# Side-chain swaps in a nanobody designed against an SRPBCC domain protein

The target is an SRPBCC domain-containing protein from Bacteroidota: MLFEFLSTPSGLSEWFCDDVNIRNGIYTFIWDGQLQQARLLKTIDDHLVRFQWVDKTDGSYFEFRIQRDDLTNDISLIVTDFADTASERESSKLLWQSQVEKLMHIIGSIF

The starting nanobody, numbered sequentially along its chain: DVQLVESGGGLVQPGGSLRLSCAASESIIRNNDMAWYRQGPGEQRELVAVITLLGTPYYADSVKGRFTISRDNAKNMVYLLMSNLRPEDTAVYYCNRVRGSPWGQGTQVTVSS

Modelled complex:
Amino acid sequence: MLFEFLSTPSGLSEWFCDDVNIRNGIYTFIWDGQLQQARLLKTIDDHLVRFQWVDKTDGSYFEFRIQRDDLTNDISLIVTDFADTASERESSKLLWQSQVEKLMHIIGSIF
Amino acid sequence: DVQLVESGGGLVQPGGSLRLSCAASESIIRNNDMAWYRQGPGEQRELVAVITLLGTPYYADSVKGRFTISRDNAKNMVYLLMSNLRPEDTAVYYCNRVRGSPWGQGTQVTVSS
């Protein structure tokens, strides 16, 4: 359930982007008609999806990782992202806080 | 099309206050987390504050405790109340949905003695 929201066009377009198309391992995300492409680097079903923006050449990536608490059945989403400057790191942190809250609200409203 | 109009900027002394306003379309407000960004001279645009659809605010460390973001979905407005302004807060301030494009013209805030 959560993994599909991190990995599929229908899932990602609910929270992350306006639309997304996948071709040859390249995800073309769309916001307000503007395209940004990411290469899929790694997937582990129900656990992890890792992307690299195609315009980044420094080995950076962004990643969604799912953790489950066996005792409480709580689900946690861990986002890893990289930024070149302290200002970019702060902006990225705020962006992800907002985006993850939206995702978790959508997941909660379905169940 | 995105309909964003920022206002409320001006010249203030250090320690002063300003309230910025953003008129946004109903479709933008109803479906998005909203944010204020700023861009200083020669700098990249940076995210300053976010207000989620649920009303949860998030702030950059540099403005936390001094700035307050809010939204009024009934009036299609987003606000940024800035207190205890410092010279380093000088920038053009922009409103947009998170990850949104294109940008409005922004509103200039200048903090100088």
């Amino acid at each position: 359930m959560l993994f599909e929201f991190l990995s599929t066009p229908s899932g990602l377009s609910e929270w992350f982007c306006d639309d997304v198309n996948i071709r040859n391992g390249i995800y073309t995300f769309i916001w307000d008609g503007q395209l940004q492409q990411a290469r899929l680097l790694k997937t582990i079903d129900d656990h992890l999806v890792r992307f690299q923006w195609v315009d980044k050449t420094d080995g950076s990536y962004f990643e969604f990782r799912i953790q489950r608490d066996d005792l409480t059945n709580d689900i946690s989403l861990i986002v890893t992202d990289f930024a070149d400057t302290a200002s970019e790191r702060e902006s990225s942190k705020l962006l992800w806080q907002s985006q993850v809250e939206k995702l978790m609200h959508i997941i909660g409203s379905i169940f | 099309d995105v309909q964003l109009v920022e206002s409320g900027g001006g010249l203030v002394q250090p320690g002063g206050s300003l309230r910025l306003s953003c008129a946004a379309s109903e479709s933008i407000i109803r479906n998005n987390d909203m944010a204020w960004y700023r861009q200083g001279p020669g700098e990249q645009r940076e995210l300053v504050a976010v207000i989620t659809l649920l009303g949860t605010p998030y702030y950059a460390d540099s403005v936390k405790g001094r700035f307050t973001i809010s939204r009024d979905n009934a009036k299609n407005m987003v606000y940024l109340l800035m207190s205890n302004l410092r010279p380093e807060d000088t920038a053009v301030y922009y409103c947009n949905r998170v990850r949104g494009s294109p940008w409005g013209q922004g509103t200039q805030v200048t903090v100088s003695s």

Every structure and every effect on binding described here is calculated, not measured.

## Variant 1

With Tyr58Arg/Val98Leu, predicted binding is weaker. In CDR2, Arg58 still lies against target Gln97 and replaces the tyrosine's hydrogen bond to target Glu101 with a salt bridge. In CDR3, Leu98 meets target Leu95 as the valine does. However, binder Asp33 loses its hydrogen bond to target Ser98, and binder Thr52 lets go of Glu101, which may outweigh the new charge pair. The starting design remains the parent.

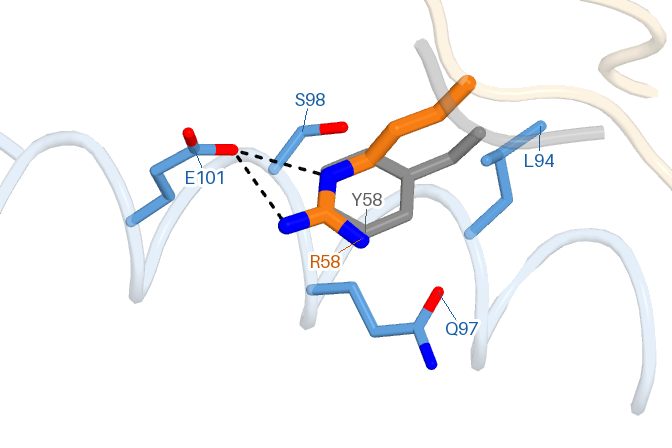
Tyr58Arg near target Gln97, Ser98 and Glu101, with the old side chain gray, the new one orange and target residues blue. Throughout, dashed lines are the polar contacts of just the one model drawn; a bond that most other predictions lack is treated as absent in the text.

## Variant 2

Asn31Lys/Arg99Met falls far behind in the prediction, with no reliable placement on the target. Asn31 in CDR1 has no lasting contact to lose, whereas Arg99 in CDR3 rests against target Trp31 and Leu95. Methionine is long but lacks the flat, charged tip that suits an aromatic ring, so I suspect that swap, though the pair cannot be separated.

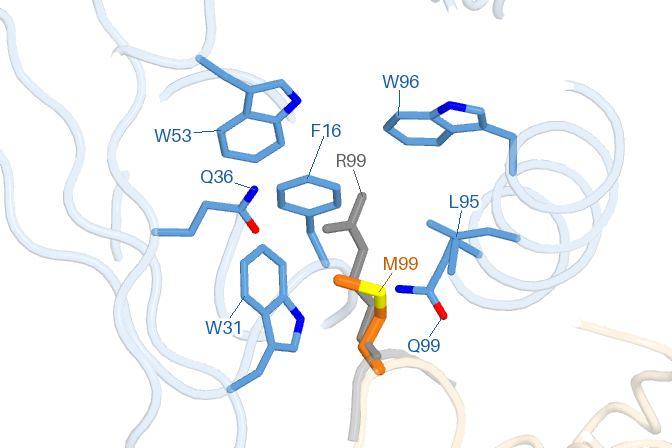
Arg99Met among target Phe16, Trp31, Leu95 and Gln99.

## Variant 3

Val50Ile/Arg99Ser underperforms badly in silico, and its binding mode is uncertain. Val50 in CDR2 only grazes target Leu94 and Ser98. Serine is probably too short to cover target Trp31 and Leu95 as Arg99 does, although the larger isoleucine could also contribute.

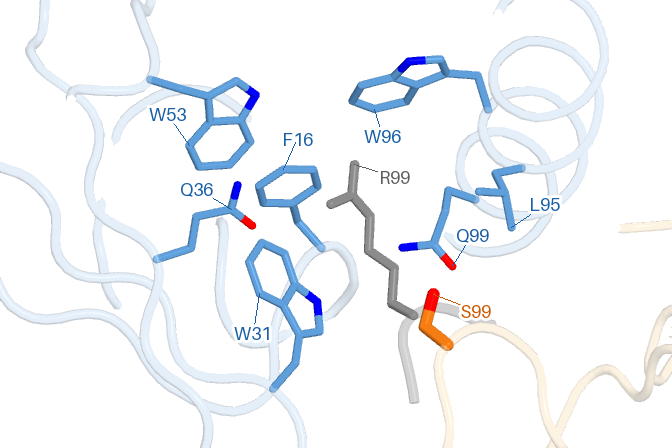
Arg99Ser with target Phe16, Trp31, Leu95 and Gln99.

## Variant 4

The modelled interface deteriorates sharply with Val50Ala/Gly100Ser, leaving no trustworthy complex. The parent's contacts explain little: Val50 brushes target Leu94 and Ser98, and Gly100 in CDR3 brushes target Asp32. Valine may support the nanobody's own structure, or the loop may need glycine's backbone freedom.

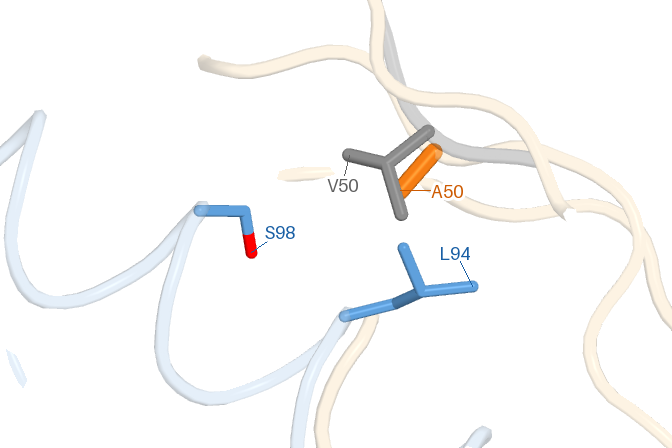
Val50Ala beside target Leu94 and Ser98.

## Variant 5

Asp33His/Val98Gln gives much weaker predicted binding and no convincing docked position. The swaps replace the CDR1 aspartate that hydrogen-bonds to target Ser98 and the valine that sits against target Leu95. A bulky ring at the first site or a polar amide at the second could each be costly.

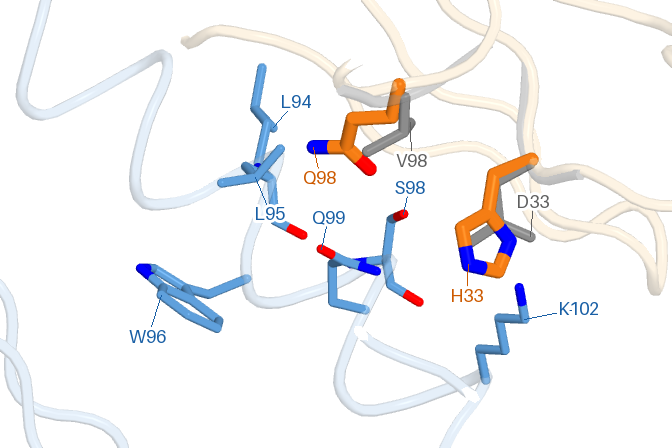
Asp33His/Val98Gln laid onto the parent's pose, near target Leu95, Ser98 and Gln99.

## Variant 6

Pro57Leu/Tyr58Arg comes out far ahead in the prediction and becomes the parent. Arg58 again keeps the contact with target Gln97 and forms a salt bridge to Glu101, a natural partner for a long cationic side chain. Neither proline nor leucine at 57 engages the target consistently. Since Arg58 also appears in the losing variant 1, context matters: removing proline may free the backbone to seat the arginine better.

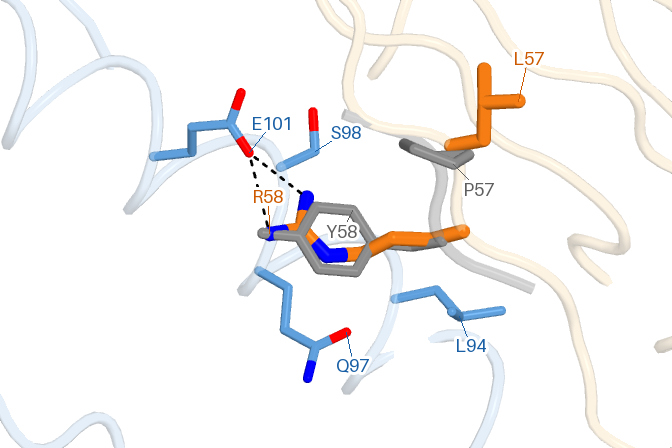
Pro57Leu/Tyr58Arg by target Leu94, Gln97, Ser98 and Glu101.

## Variant 7

Val98Leu on its own strengthens predicted binding and is carried forward. In the current parent, Val98 leans on target Gln99; leucine lies against target Leu95 instead, a better hydrophobic match. Meanwhile, the hydrogen bond to target Ser98 passes from binder Asp33 to Arg58. Both swaps from variant 1 are now in the parent, this time accompanied by Leu57.

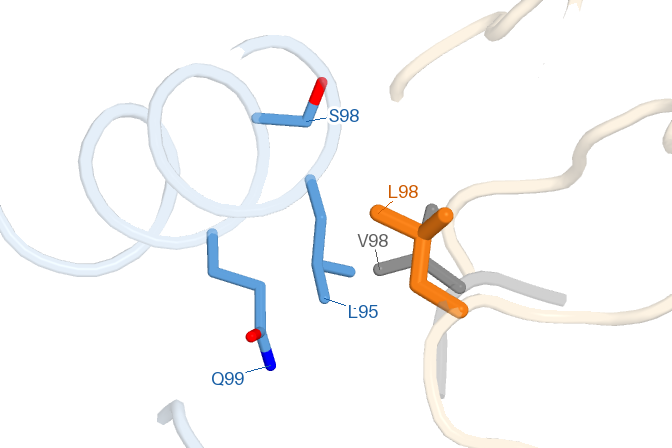
Val98Leu next to target Leu95, Ser98 and Gln99.

## Variant 8

Leu54Ile/Arg99Tyr underperforms by a wide margin in silico, and no dependable complex emerges. In the parent, Leu54 of CDR2 covers target Glu101 and His105, while Arg99 nestles among target Phe16, Trp31, Leu95 and Gln99 and hydrogen-bonds to the last. A rigid tyrosine may fit that site poorly, but isoleucine's branching could also disturb CDR2.

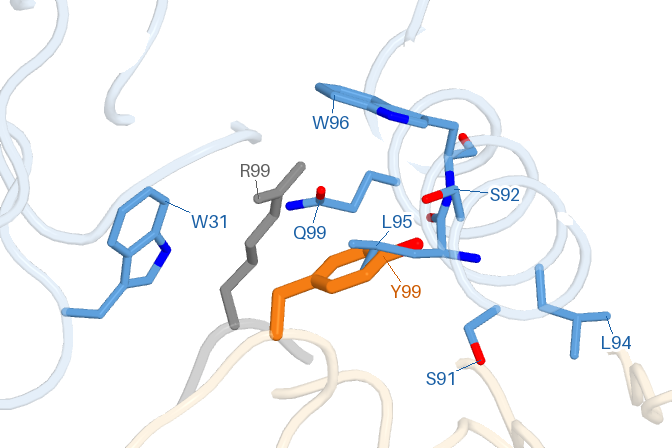
Arg99Tyr laid onto the parent's pose, with target Trp31, Leu95, Trp96 and Gln99.

## Variant 9

Predicted binding is weaker with Thr56Asn. This CDR2 position keeps its hydrogen bond to target Glu101, and asparagine even adds close contact with that residue, so the contacts do not account for the loss. Threonine may simply hold the loop in a more suitable shape, and it stays.

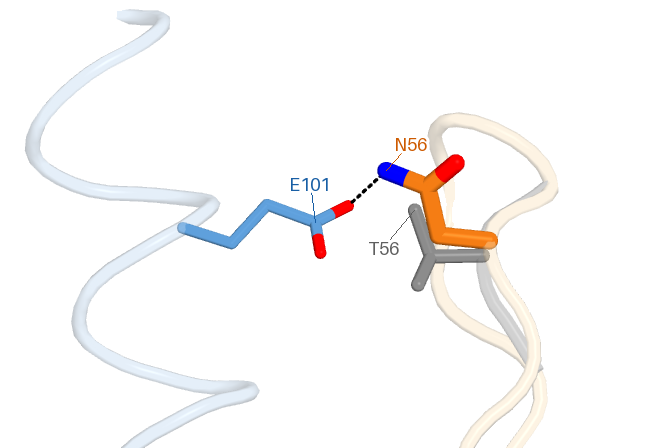
Thr56Asn facing target Glu101.

## Variant 10

Leu57Pro/Arg58Ile comes out far behind in the prediction, with its placement unresolved. The parent's Arg58 touches target Gln97, hydrogen-bonds to Ser98 and pairs with Glu101. Isoleucine can supply neither polar interaction, and the returning proline may add a backbone constraint.

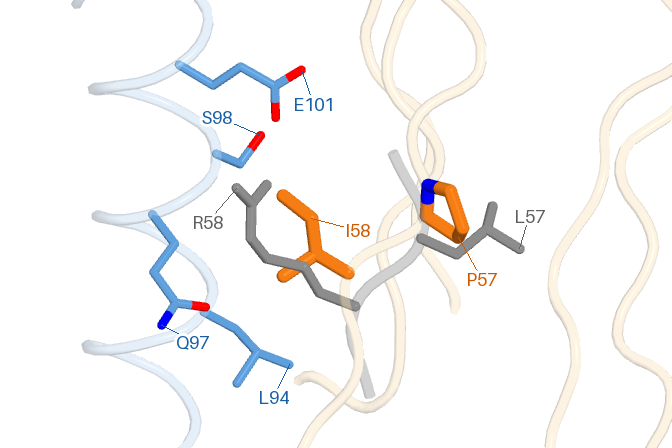
Leu57Pro/Arg58Ile near target Gln97, Ser98 and Glu101.

## Variant 11

With Leu54Glu, the modelled interface deteriorates greatly. Glutamate still reaches target His105, but where leucine rests against target Glu101, it brings a second negative charge close. Repulsion is the likely cause, particularly as Glu101 is also the partner of binder Thr52, Thr56 and Arg58.

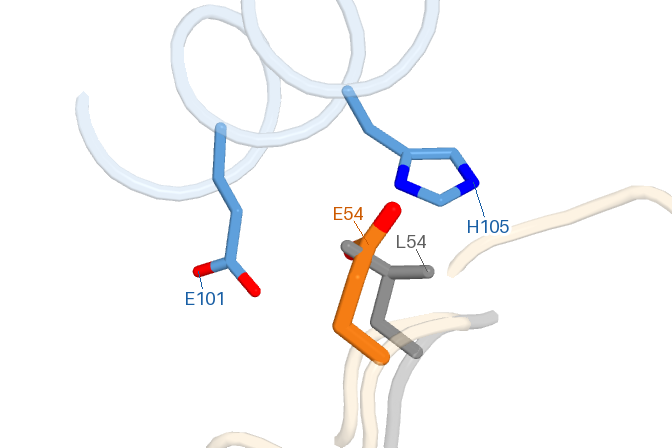
Leu54Glu beside target Glu101 and His105.

## Variant 12

Arg97Asn makes predicted binding far weaker, and the nanobody no longer docks with any certainty. Arg97 in CDR3 forms salt bridges with target Asp18, on a strand, and Asp32, in a loop. Asparagine has neither the charge nor the reach, and its failure as a lone swap suggests that this arginine anchors the complex.

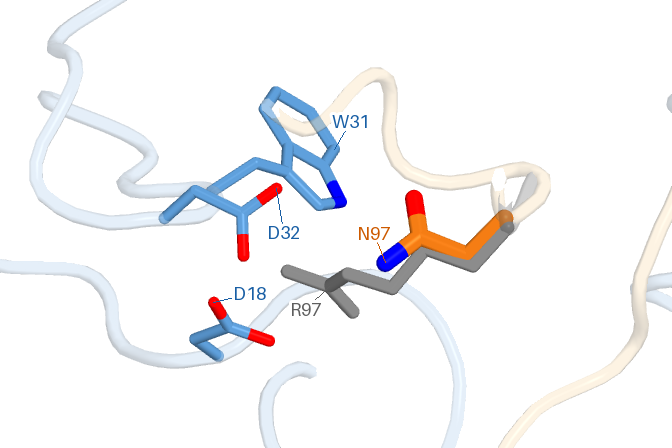
Arg97Asn laid onto the parent's pose, with target Asp18, Trp31 and Asp32.

## Variant 13

Gly55Leu/Arg58Tyr underperforms heavily in silico and yields no credible binding mode. Tyrosine cannot reproduce Arg58's salt bridge to target Glu101. Gly55 has no persistent target contact, but glycine often enables a tight turn, so leucine there could distort CDR2 as well.

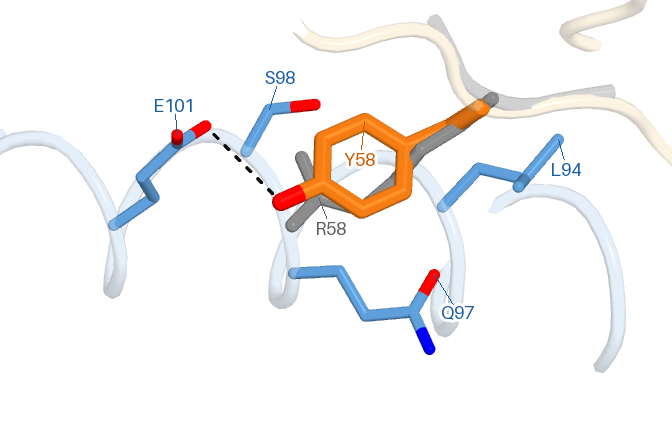
Arg58Tyr with target Leu94, Gln97, Ser98 and Glu101.

## Variant 14

The modelled interface improves with Ser101Tyr/Pro102Lys, and both CDR3 swaps enter the parent. Ser101 hydrogen-bonds to the backbone of target Trp31 and touches Gln34. Tyrosine gives up that bond but spreads across target Trp31, Asp32, Gln34 and Gln36, hydrogen-bonding to Gln36 and keeping the backbone bond to Asp32.

Lys102 retains proline's contact with Asp32 and adds a backbone hydrogen bond to it, plausibly through the amide hydrogen that proline lacks. No salt bridge appears. Either the broader coverage or the added backbone bond could explain the gain.

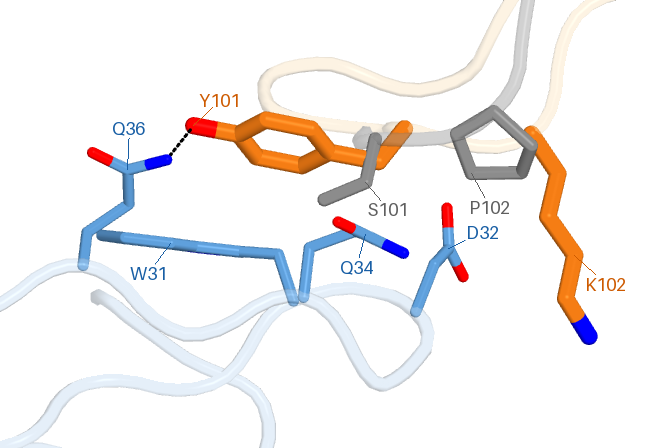
Ser101Tyr/Pro102Lys against target Trp31, Asp32, Gln34 and Gln36.

## Variant 15

Leu54Lys/Arg58Thr lands far behind in the prediction. Lys54 lies against target Glu101 and His105 much as leucine does, without forming a salt bridge. Thr58 only skims target Leu94, Gln97 and Ser98, leaving arginine's hydrogen bond and charge pair unreplaced. That is the likelier cause, and a positive charge at 54 does not make up the loss.

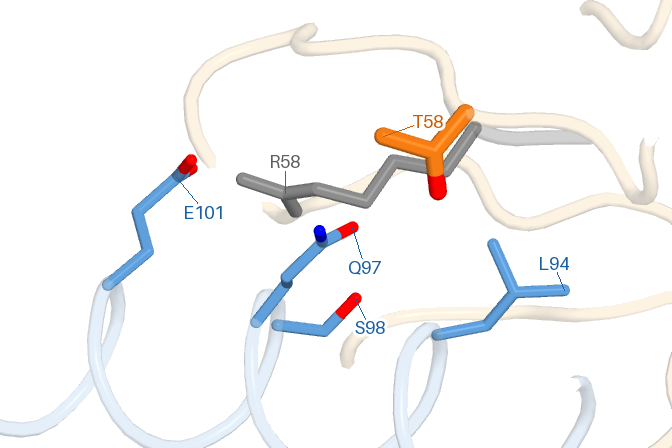
Arg58Thr near target Leu94, Gln97, Ser98 and Glu101.

## Variant 16

Arg58Tyr alone gives much weaker predicted binding. Tyrosine settles against target Glu90 and Leu94 instead of Gln97, Ser98 and Glu101, and the nanobody shifts. Binder Ile28 and Asn32 pick up target Asp32, and binder Asp33 regains target Ser98. The framework, however, loses Glu46's hydrogen bond to target Ser87, along with Leu47's backbone bond to Ser91 and its contact with Leu94. Leu57 is still present, so this isolates the arginine, which appears to hold the nanobody in register along the helix.

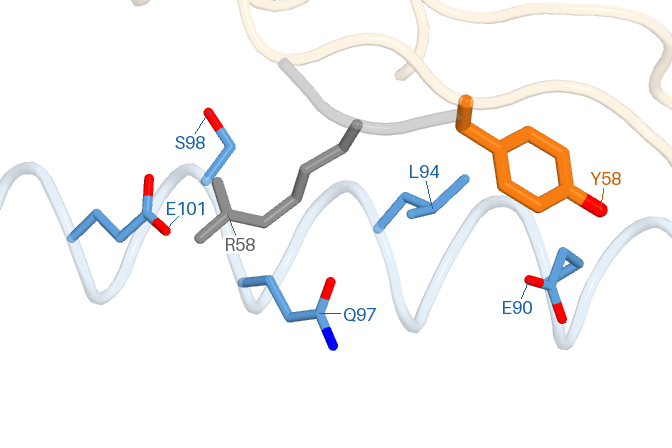
Arg58Tyr with target Glu90, Leu94, Gln97, Ser98 and Glu101.

## What this target wants from a binder

The best design is variant 14, carrying Pro57Leu/Tyr58Arg/Val98Leu/Ser101Tyr/Pro102Lys. Its modelled interface is confident, and its predicted binding is far stronger than the starting design's.

Its sequence: DVQLVESGGGLVQPGGSLRLSCAASESIIRNNDMAWYRQGPGEQRELVAVITLLGTLRYADSVKGRFTISRDNAKNMVYLLMSNLRPEDTAVYYCNRLRGYKWGQGTQVTVSS

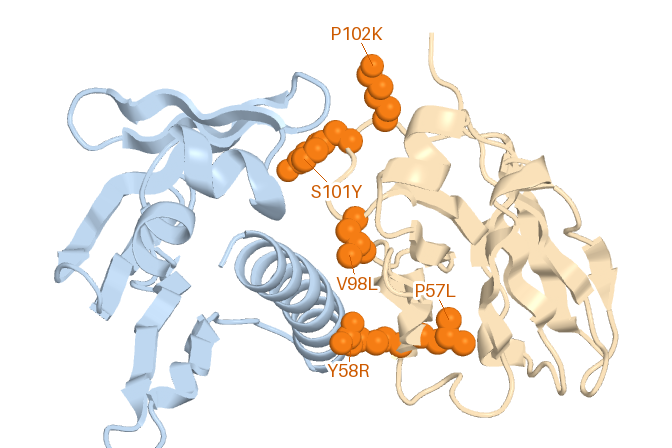
The final complex, with the target pale blue, the binder pale orange and side chains that differ from the start as orange spheres.

The predictions favor long, positive side chains at the target's acidic sites: binder Arg58 for Glu101, and binder Arg97 for Asp18 and Asp32. Single swaps support both. Around target Glu101, they also favor threonine at binder 52 and 56 for hydrogen bonds, and Leu54 reaching toward His105. Leu57 accompanies the successful Arg58, though its own contribution is never isolated.

Along the target's helical face, the models prefer hydrophobic cover, with binder Leu98 on Leu95 and framework Leu47 on Leu94 and Leu95. Binder Arg99 lies among target Phe16, Trp31, Leu95 and Gln99, and every variant replacing it fares far worse, although always with a second swap. At the target's strands and Asp32 loop, the favored pairing is a broad, hydrogen-bonding aromatic at binder 101 with a residue at 102 whose backbone can donate a hydrogen bond.

The predictions argue against a negative charge at 54, asparagine at 56, and short or uncharged replacements for Arg58 and Arg97. Paired swaps also counsel caution at Val50, Gly55 and Gly100, which may matter structurally despite making little or no contact with the target.